# Engineering a nanobody against a DUF1905 protein

The target is a DUF1905 domain-containing protein from Actinomycetes, possibly a single domain of it.

Target sequence: MEEKKFTAKLETTADDGAWTYITWPESAEFFGTRKSVKVAGTIDGQEFKTSFLPMGGGVHMLPVKAAILSAIDKKAGDTVEVHLKERL

Starting nanobody, numbered sequentially along the chain: QVQLVETGGGLVQPGGSLKLSCAASGSIFRVLIMGWYRQAPGKQRELVATMTMSGLIESEDSVKGRFTISRDNAKNTVYLQMNSLKPEDTAVYYCNAAIFRRRLRSYWGQGTQVTVSS

This is the structural model for those sequences.
Amino acid sequence: MEEKKFTAKLETTADDGAWTYITWPESAEFFGTRKSVKVAGTIDGQEFKTSFLPMGGGVHMLPVKAAILSAIDKKAGDTVEVHLKERL
Amino acid sequence: QVQLVETGGGLVQPGGSLKLSCAASGSIFRVLIMGWYRQAPGKQRELVATMTMSGLIESEDSVKGRFTISRDNAKNTVYLQMNSLKPEDTAVYYCNAAIFRRRLRSYWGQGTQVTVSS
């Protein structure tokens, strides 16, 4: 997989804020699939290894762990830089 | 209208085991993440374990090696096998699911009590 950088806004679940995540509208085209894609990369320089989960319509979401949010001191509404390094 | 129904709680002795189940039903397009949280009296609710639809698991360090999460995606059901239970595991255990319909929403069950006591 070629490396990719993009910016995304941190979003949260509307009713309870239990999940913080990002969406990537071009994801299915980039990955060539509408299935889950396991990746490694960074969010604002913080390393992660998780899966883009398909939401439908060619869009995936990526859940962002509380530890990452704390390390970068950001919350829903803030913008982050995502650097995808490797498809696993 | 989505419902989460938990079962499997109860009273056990230290060292014992319990298996929790949680089934999601209703108008569901896609269940992206399911998992378990717990809340002991006087404490904040904490993550225990979650599993994505692709099988990626996250769990709290204090339960690793003792608790195992699994999913049956065809039934929209998540399980928590709890082994080597300790008094510190006493809490109400809540099922949570991140479910997409028109947008991503989080849903909670009503909780099931787990008590570990001699």
């Amino acid at each position: 997989m070629e490396e990719k950088k993009f910016t995304a806004k941190l979003e949260t679940t509307a009713d309870d804020g239990a999940w913080t995540y990002i969406t990537w509208p071009e994801s299915a085209e980039f990955f060539g699939t509408r299935k889950s894609v396991k990746v490694a990369g960074t969010i604002d320089g913080q390393e992660f290894k998780t899966s883009f989960l398909p939401m439908g319509g060619g869009v995936h979401m990526l859940p962002v762990k509380a530890a990452i949010l704390s390390a970068i001191d950001k919350k829903a509404g803030d913008t982050v830089e995502v650097h995808l390094k490797e498809r696993l | 209208q989505v419902q989460l129904v938990e079962t499997g709680g109860g009273l056990v002795q230290p060292g014992g085991s319990l298996k929790l189940s949680c089934a999601a039903s209703g108008s569901i397009f896609r269940v992206l993440i399911m998992g378990w949280y717990r809340q002991a009296p006087g404490k904040q609710r904490e993550l225990v374990a979650t599993m994505t639809m692709s099988g990626l698991i996250e769990s709290e360090d204090s339960v690793k090696g003792r608790f195992t999460i699994s999913r049956d995606n065809a039934k929209n059901t998540v399980y928590l096998q709890m082994n080597s239970l300790k008094p510190e595991d006493t809490a109400v255990y809540y099922c949570n699911a991140a479910i997409f319909r028109r947008r991503l929403r989080s849903y909670w069950g009503q909780g099931t009590q787990v008590t570990v006591s001699s």

All structures and binding outcomes here are predicted by computation; none is measured.

## Design 1: Arg30→Val

Arg30, in the nanobody's CDR1 loop, hydrogen-bonds to the backbone of target Pro54. With valine in its place, the design ranks about the same. Val30 only grazes Pro54, so the hydrogen bond appears to contribute little. The starting nanobody remains the incumbent, the best design so far and the basis for the next.

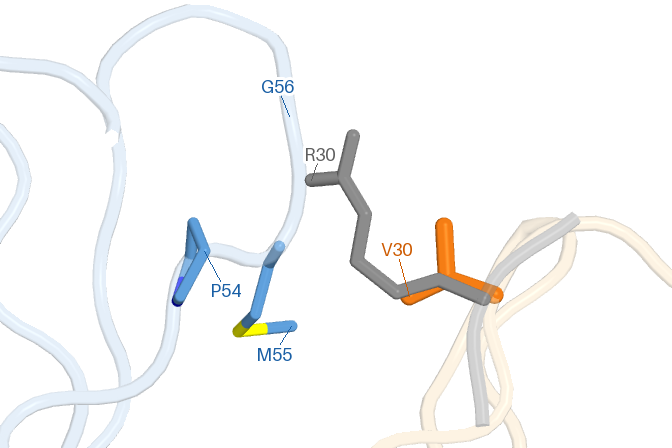
Arg30→Val beside target Pro54, Met55 and Gly56, with the old side chain gray, the new one orange and target residues blue. These views use one predicted model apiece and draw its polar contacts as dashes; some don't hold up in repeat predictions, and the text doesn't count them.

## Design 2: Ser54→His + Glu58→Tyr + Arg105→His + Ser106→Tyr

In CDR2, Ser54 hydrogen-bonds to target Ser51 and Glu58 forms a salt bridge with target Lys65. In CDR3, Arg105 pairs with target Asp15, while Ser106 lies against target Thr13 and hydrogen-bonds to Asp16.

The combination comes out behind in the prediction and is dropped. No reliable binding arrangement emerges. Lost charge pairs and rings crowding the serine sites are plausible, inseparable causes.

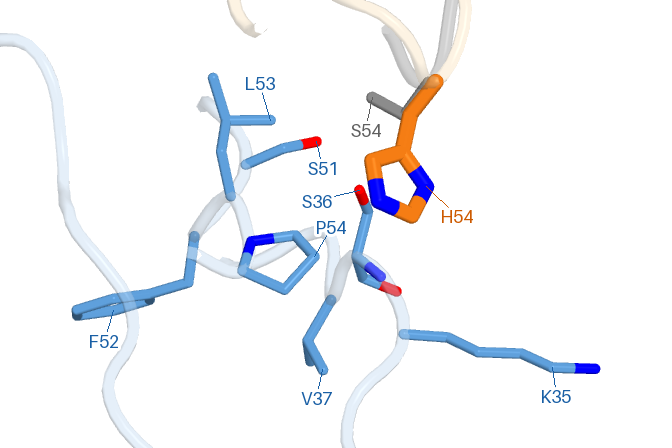
Ser54→His laid onto the earlier design's pose, near target Ser36, Ser51 and Leu53.

## Design 3: Ala98→Leu

Ala98 in CDR3 rests its methyl group against target Trp19. With leucine, the modelled interaction gets much stronger, and this design becomes the incumbent.

Leu98 still meets Trp19, while nanobody Leu104 leaves target Thr13 and gains Met55 and Met61. The larger aliphatic side chain probably fills space beside the indole ring and helps CDR3 settle onto the neighbouring hydrophobic surface.

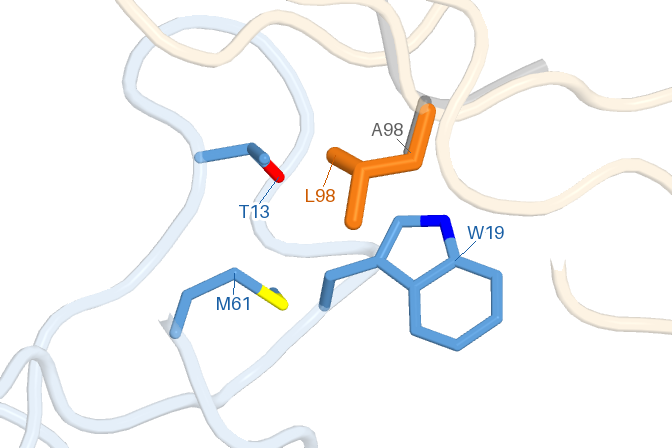
Ala98→Leu with target Thr13, Trp19 and Met61.

## Design 4: Leu104→Asn

Leu104 in CDR3 now nestles against target Tyr21, Met55 and Met61. The asparagine design ranks worse, so leucine stays. Asn104 keeps the tyrosine contact but loses both methionines, suggesting that a polar amide, though similar in size, suits this greasy patch poorly.

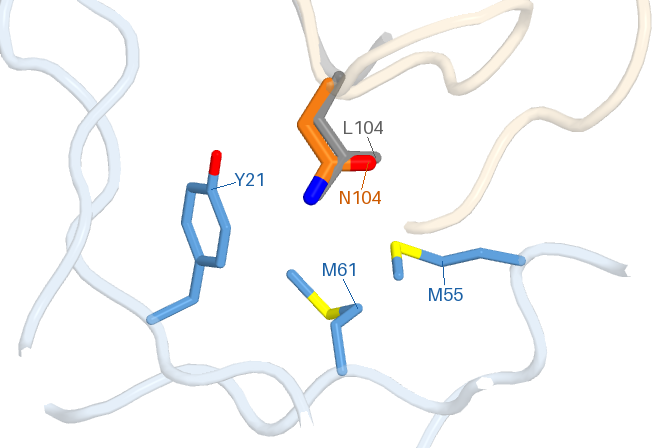
Leu104→Asn with target Tyr21, Met55 and Met61.

## Design 5: Leu104→Tyr

An aromatic ring replaces the same leucine, which touches target Tyr21, Met55 and Met61. This design falls far behind in the prediction and is discarded. It cannot be placed on the target with confidence; perhaps the long, rigid ring does not fit where leucine does.

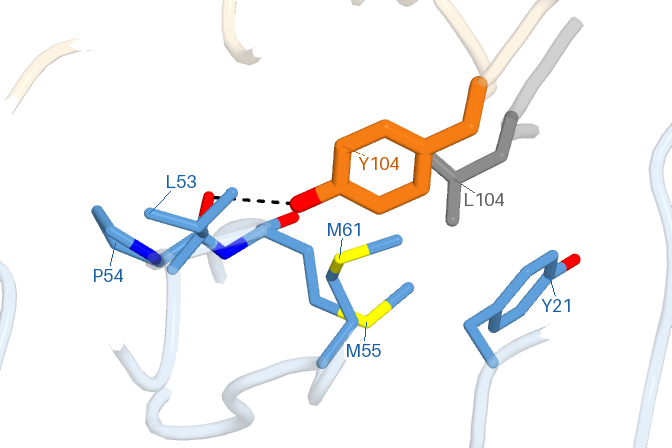
Leu104→Tyr near target Tyr21, Met55 and Met61.

## Design 6: Phe29→Gly

Phe29 in CDR1 only brushes target Met55 and Gly56. Removing its side chain leaves the ranking essentially unchanged, and the incumbent stands. Gly29 makes no consistent target contact, so the ring seems dispensable to the interface.

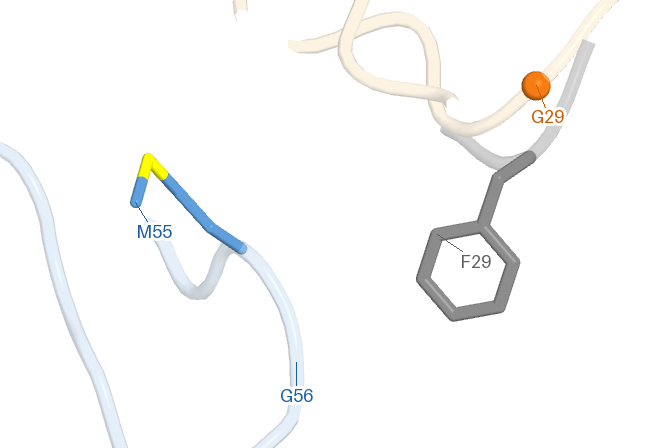
Phe29→Gly beside target Met55 and Gly56.

## Design 7: Ser54→Thr + Leu56→Asn + Arg105→Tyr + Ser106→Gly

In the incumbent's CDR2, Ser54 lightly touches target Ser36, Ser51 and Leu53, and Leu56 leans on target Thr50. In CDR3, Arg105 pairs with target Asp15, and Ser106 engages target Thr13 and Asp16.

The design ranks far worse and is not kept. Its position on the target is uncertain. As in design 2, the side chains serving both target aspartates are replaced, which hints that they matter, although neither design isolates them.

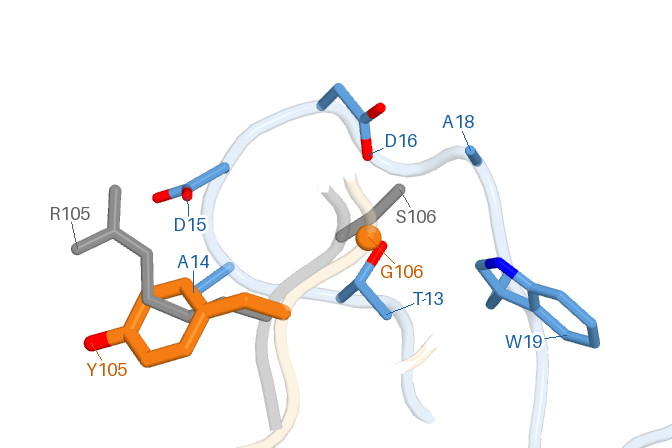
Ser106→Gly and Arg105→Tyr near target Thr13, Asp15 and Asp16.

## Design 8: Thr52→Asp

Thr52 in CDR2 sits against target Leu53. Aspartate comes out ahead in the prediction and joins Leu98 in the incumbent. Asp52 preserves the Leu53 contact and adds a hydrogen bond to target Ser51. A carboxylate is a good acceptor, and gaining this bond without sacrificing packing likely explains the improvement.

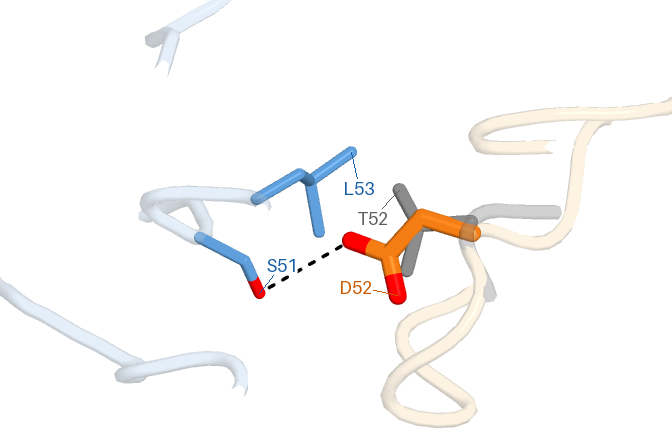
Thr52→Asp with target Ser51 and Leu53.

## Design 9: Phe29→Ile + Leu32→Arg + Glu58→Asp + Leu104→Glu

In CDR1, Phe29 grazes target Met55, and Leu32 covers target Leu53 and Met61. Nanobody Glu58 pairs with target Lys65, and Leu104 contacts target Tyr21, Met55 and Met61.

The modelled interaction gets much weaker, and the incumbent is retained. There is no dependable structure to inspect, but placing two charged side chains against a hydrophobic surface is a likely cause, since burying them costs their favourable contacts with water.

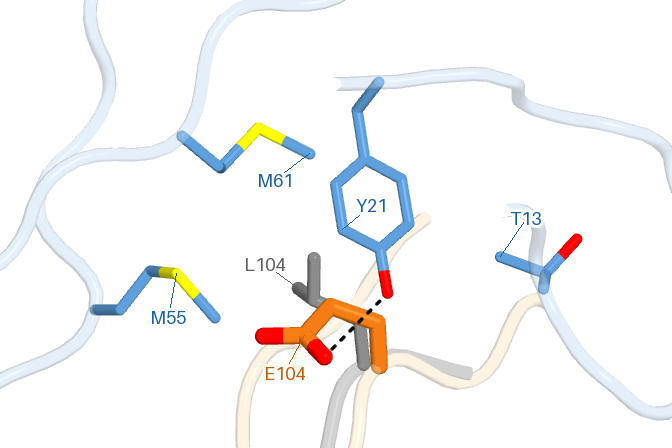
Leu104→Glu with target Thr13, Tyr21, Met55 and Met61.

## Design 10: Ile33→Val + Leu98→Gly + Ser106→Asp + Tyr107→Ala

Ile33 in CDR1 touches target Trp19, Leu53 and Pro63. In CDR3, Leu98 also meets Trp19, Ser106 engages target Thr13 and Asp16, and Tyr107 has no regular target partner.

Together the substitutions rank far worse, and none is adopted. The prediction finds no convincing complex. Trimming two side chains may leave a gap around target Trp19, and the new Asp106 may repel target Asp16.

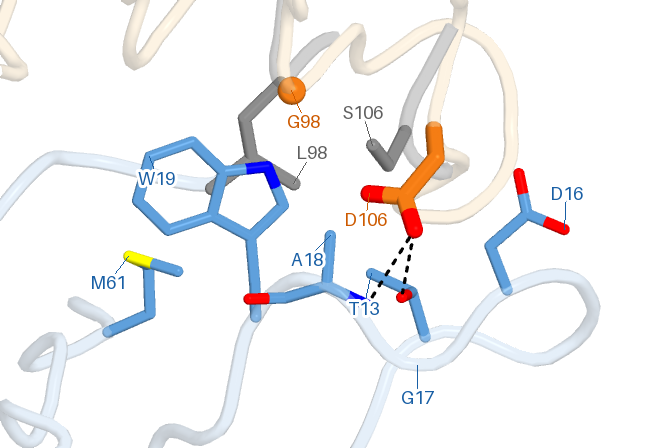
Ser106→Asp and Leu98→Gly near target Thr13, Asp16 and Trp19.

## Design 11: Thr50→Phe + Ser54→Thr + Leu56→Ile + Phe100→Met

In CDR2, nanobody Thr50 skims target Trp19, Ser54 hydrogen-bonds to target Ser51, and Leu56 rests on the target's own Thr50. Phe100 in CDR3 lies against target Met55.

This design ranks worse and is set aside. Phe50 now presses on target Trp19, Ile56 switches to target Lys38, and nanobody Phe29 reaches target Gly56. However, Thr54 lacks the hydrogen bond, and Met100 scarcely reaches target Met55. The losses may outweigh the gains, though no single substitution can be blamed.

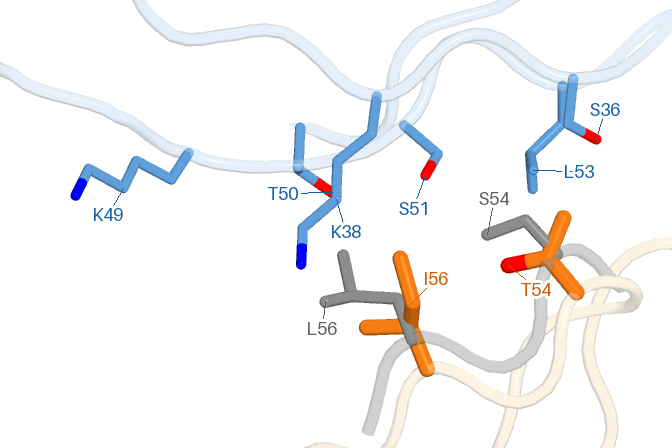
Ser54→Thr and Leu56→Ile near target Lys38, Thr50 and Ser51.

## Design 12: Leu104→Ser

Serine replaces the CDR3 leucine that contacts target Tyr21, Met55 and Met61. The result comes out far behind in the prediction, so Leu104 stays. Ser104 makes only glancing contact with those residues and target Thr13. Being small as well as polar, it probably forfeits even the packing that asparagine retains.

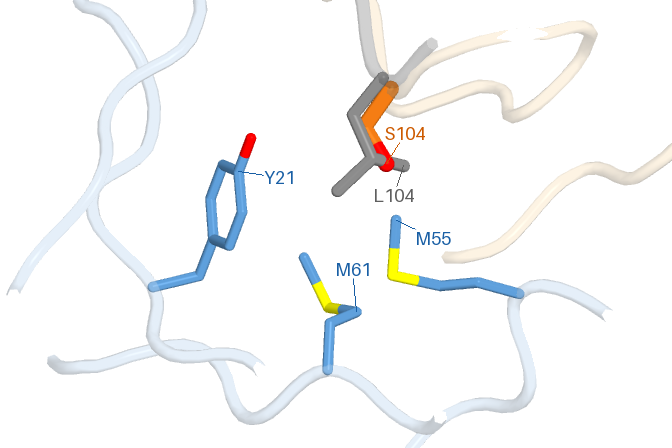
Leu104→Ser with target Tyr21, Met55 and Met61.

## Design 13: Leu98→Tyr

Leu98 in CDR3 lies against target Trp19. With tyrosine, the design ranks far worse and leaves the incumbent in place. No trustworthy docking arrangement is found. The site seems to have room for more than alanine, but not for a bulky ring tipped with a hydroxyl.

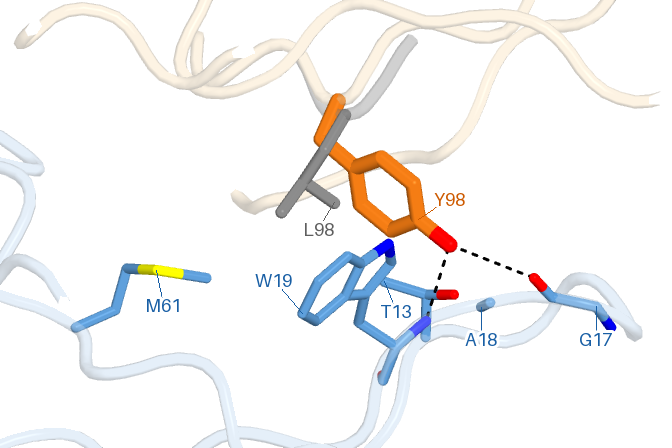
Leu98→Tyr near target Thr13, Trp19 and Met61.

## Design 14: Leu32→Asn

Leu32 in CDR1 spans target Leu53 and Met61. Asparagine makes the modelled interaction much weaker and is not carried forward.

Asn32 hydrogen-bonds to the backbone of target Pro54, and the nanobody shifts. Its Asp52 and Ser54 gain hydrogen bonds to target Ser36, which Leu56 also contacts. Meanwhile, its Arg30 and Asp52 lose their bonds to target Pro54 and Ser51, respectively, and its Ile33 leaves target Pro63. The new polar contacts apparently cannot replace the hydrophobic packing that holds the nanobody in position.

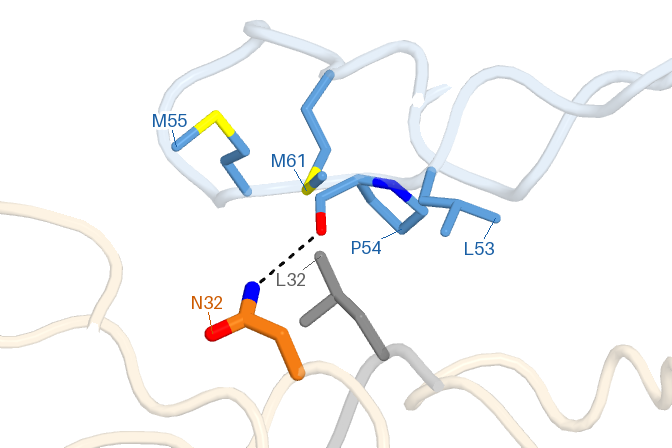
Leu32→Asn with target Leu53, Pro54, Met55 and Met61.

## Design 15: Arg30→Thr

The incumbent's Arg30 still hydrogen-bonds to the backbone of target Pro54. Threonine comes out about level in the prediction, so the incumbent is unchanged. Thr30 has no persistent target contact, again suggesting that this CDR1 bond is expendable.

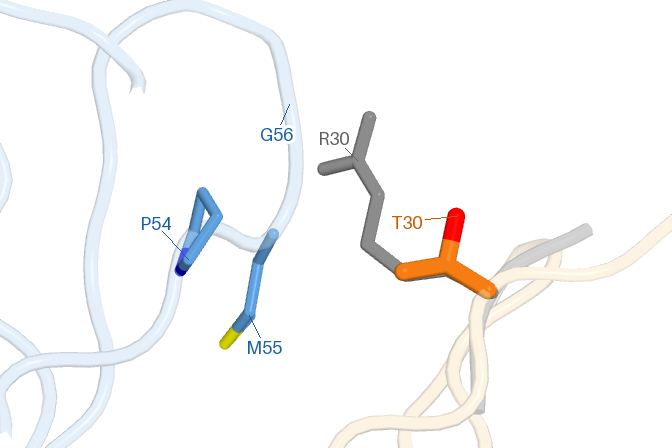
Arg30→Thr beside target Pro54, Met55 and Gly56.

## Design 16: Phe29→Gly + Arg30→Ile + Leu56→Met + Glu58→Asp

In CDR1, Phe29 brushes target Met55 and Arg30 bonds to the backbone of target Pro54. In CDR2, Leu56 touches target Thr50 and Glu58 pairs with target Lys65.

The combination ranks better and becomes the incumbent. Met56 extends across target Lys38, Lys49 and Thr50, Asp58 keeps the salt bridge, and nanobody Ser54 gains a backbone hydrogen bond to target Lys38. Gly29 has no lasting contact, and Ile30 only skims target Pro54 and Gly56.

Because earlier single substitutions at positions 29 and 30 are neutral, the gain plausibly comes from CDR2, where flexible methionine can lie along the hydrocarbon parts of the lysines. No design isolates that contribution.

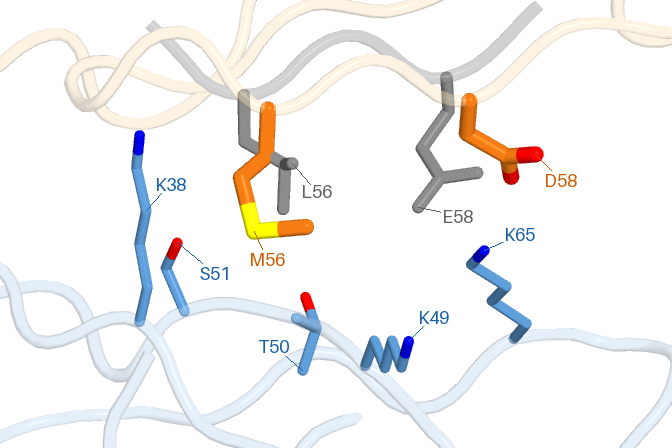
Leu56→Met and Glu58→Asp near target Lys38, Lys49, Thr50 and Lys65.

## The resulting nanobody

Design 16 is the best overall and ranks far better than the starting nanobody. It carries Phe29→Gly + Arg30→Ile + Thr52→Asp + Leu56→Met + Glu58→Asp + Ala98→Leu.

Final sequence: QVQLVETGGGLVQPGGSLKLSCAASGSIGIVLIMGWYRQAPGKQRELVATMDMSGMIDSEDSVKGRFTISRDNAKNTVYLQMNSLKPEDTAVYYCNALIFRRRLRSYWGQGTQVTVSS

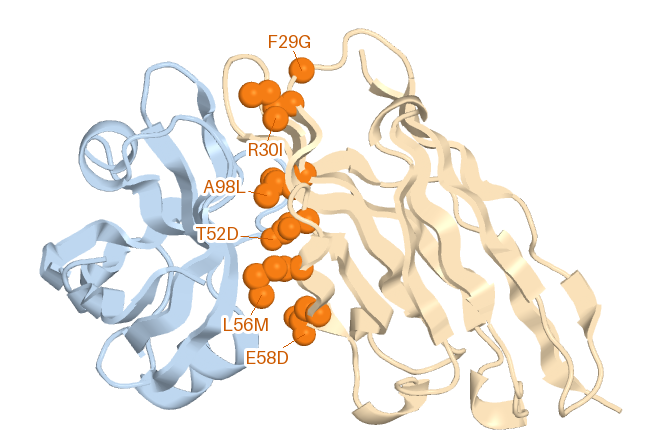
The final complex, with the target pale blue, the nanobody pale orange and side chains that differ from the start as orange spheres.

## What this target wants from a binder

The predictions favor a closely fitted hydrophobic centre. Nanobody Leu98 and Ile33 cover target Trp19, Leu32 spans target Leu53 and Met61, and Leu104 meets target Tyr21, Met55 and Met61, with nanobody Phe100 also on Met55. The evidence is clearest at positions 32, 98 and 104, where leucine outranks every alternative tried.

Around this centre, the predictions favor aspartate at nanobody position 52, hydrogen-bonded to target Ser51. The best design also pairs Ser54 with target Ser51 and Lys38, Met56 with target Lys38, Lys49 and Thr50, Asp58 with target Lys65, Arg105 with target Asp15, and Ser106 with target Asp16, although these positions are varied only in groups. Hydrogen bonds from nanobody Asn96 to target Trp19 and from framework Trp108 to target Asp16 persist but are untested. Nanobody positions 29 and 30 appear tolerant.

The predictions disfavor polar replacements for Leu32 or Leu104, tyrosine at position 98 or 104 and, less certainly, combinations that remove the partners of target Asp15 and Asp16.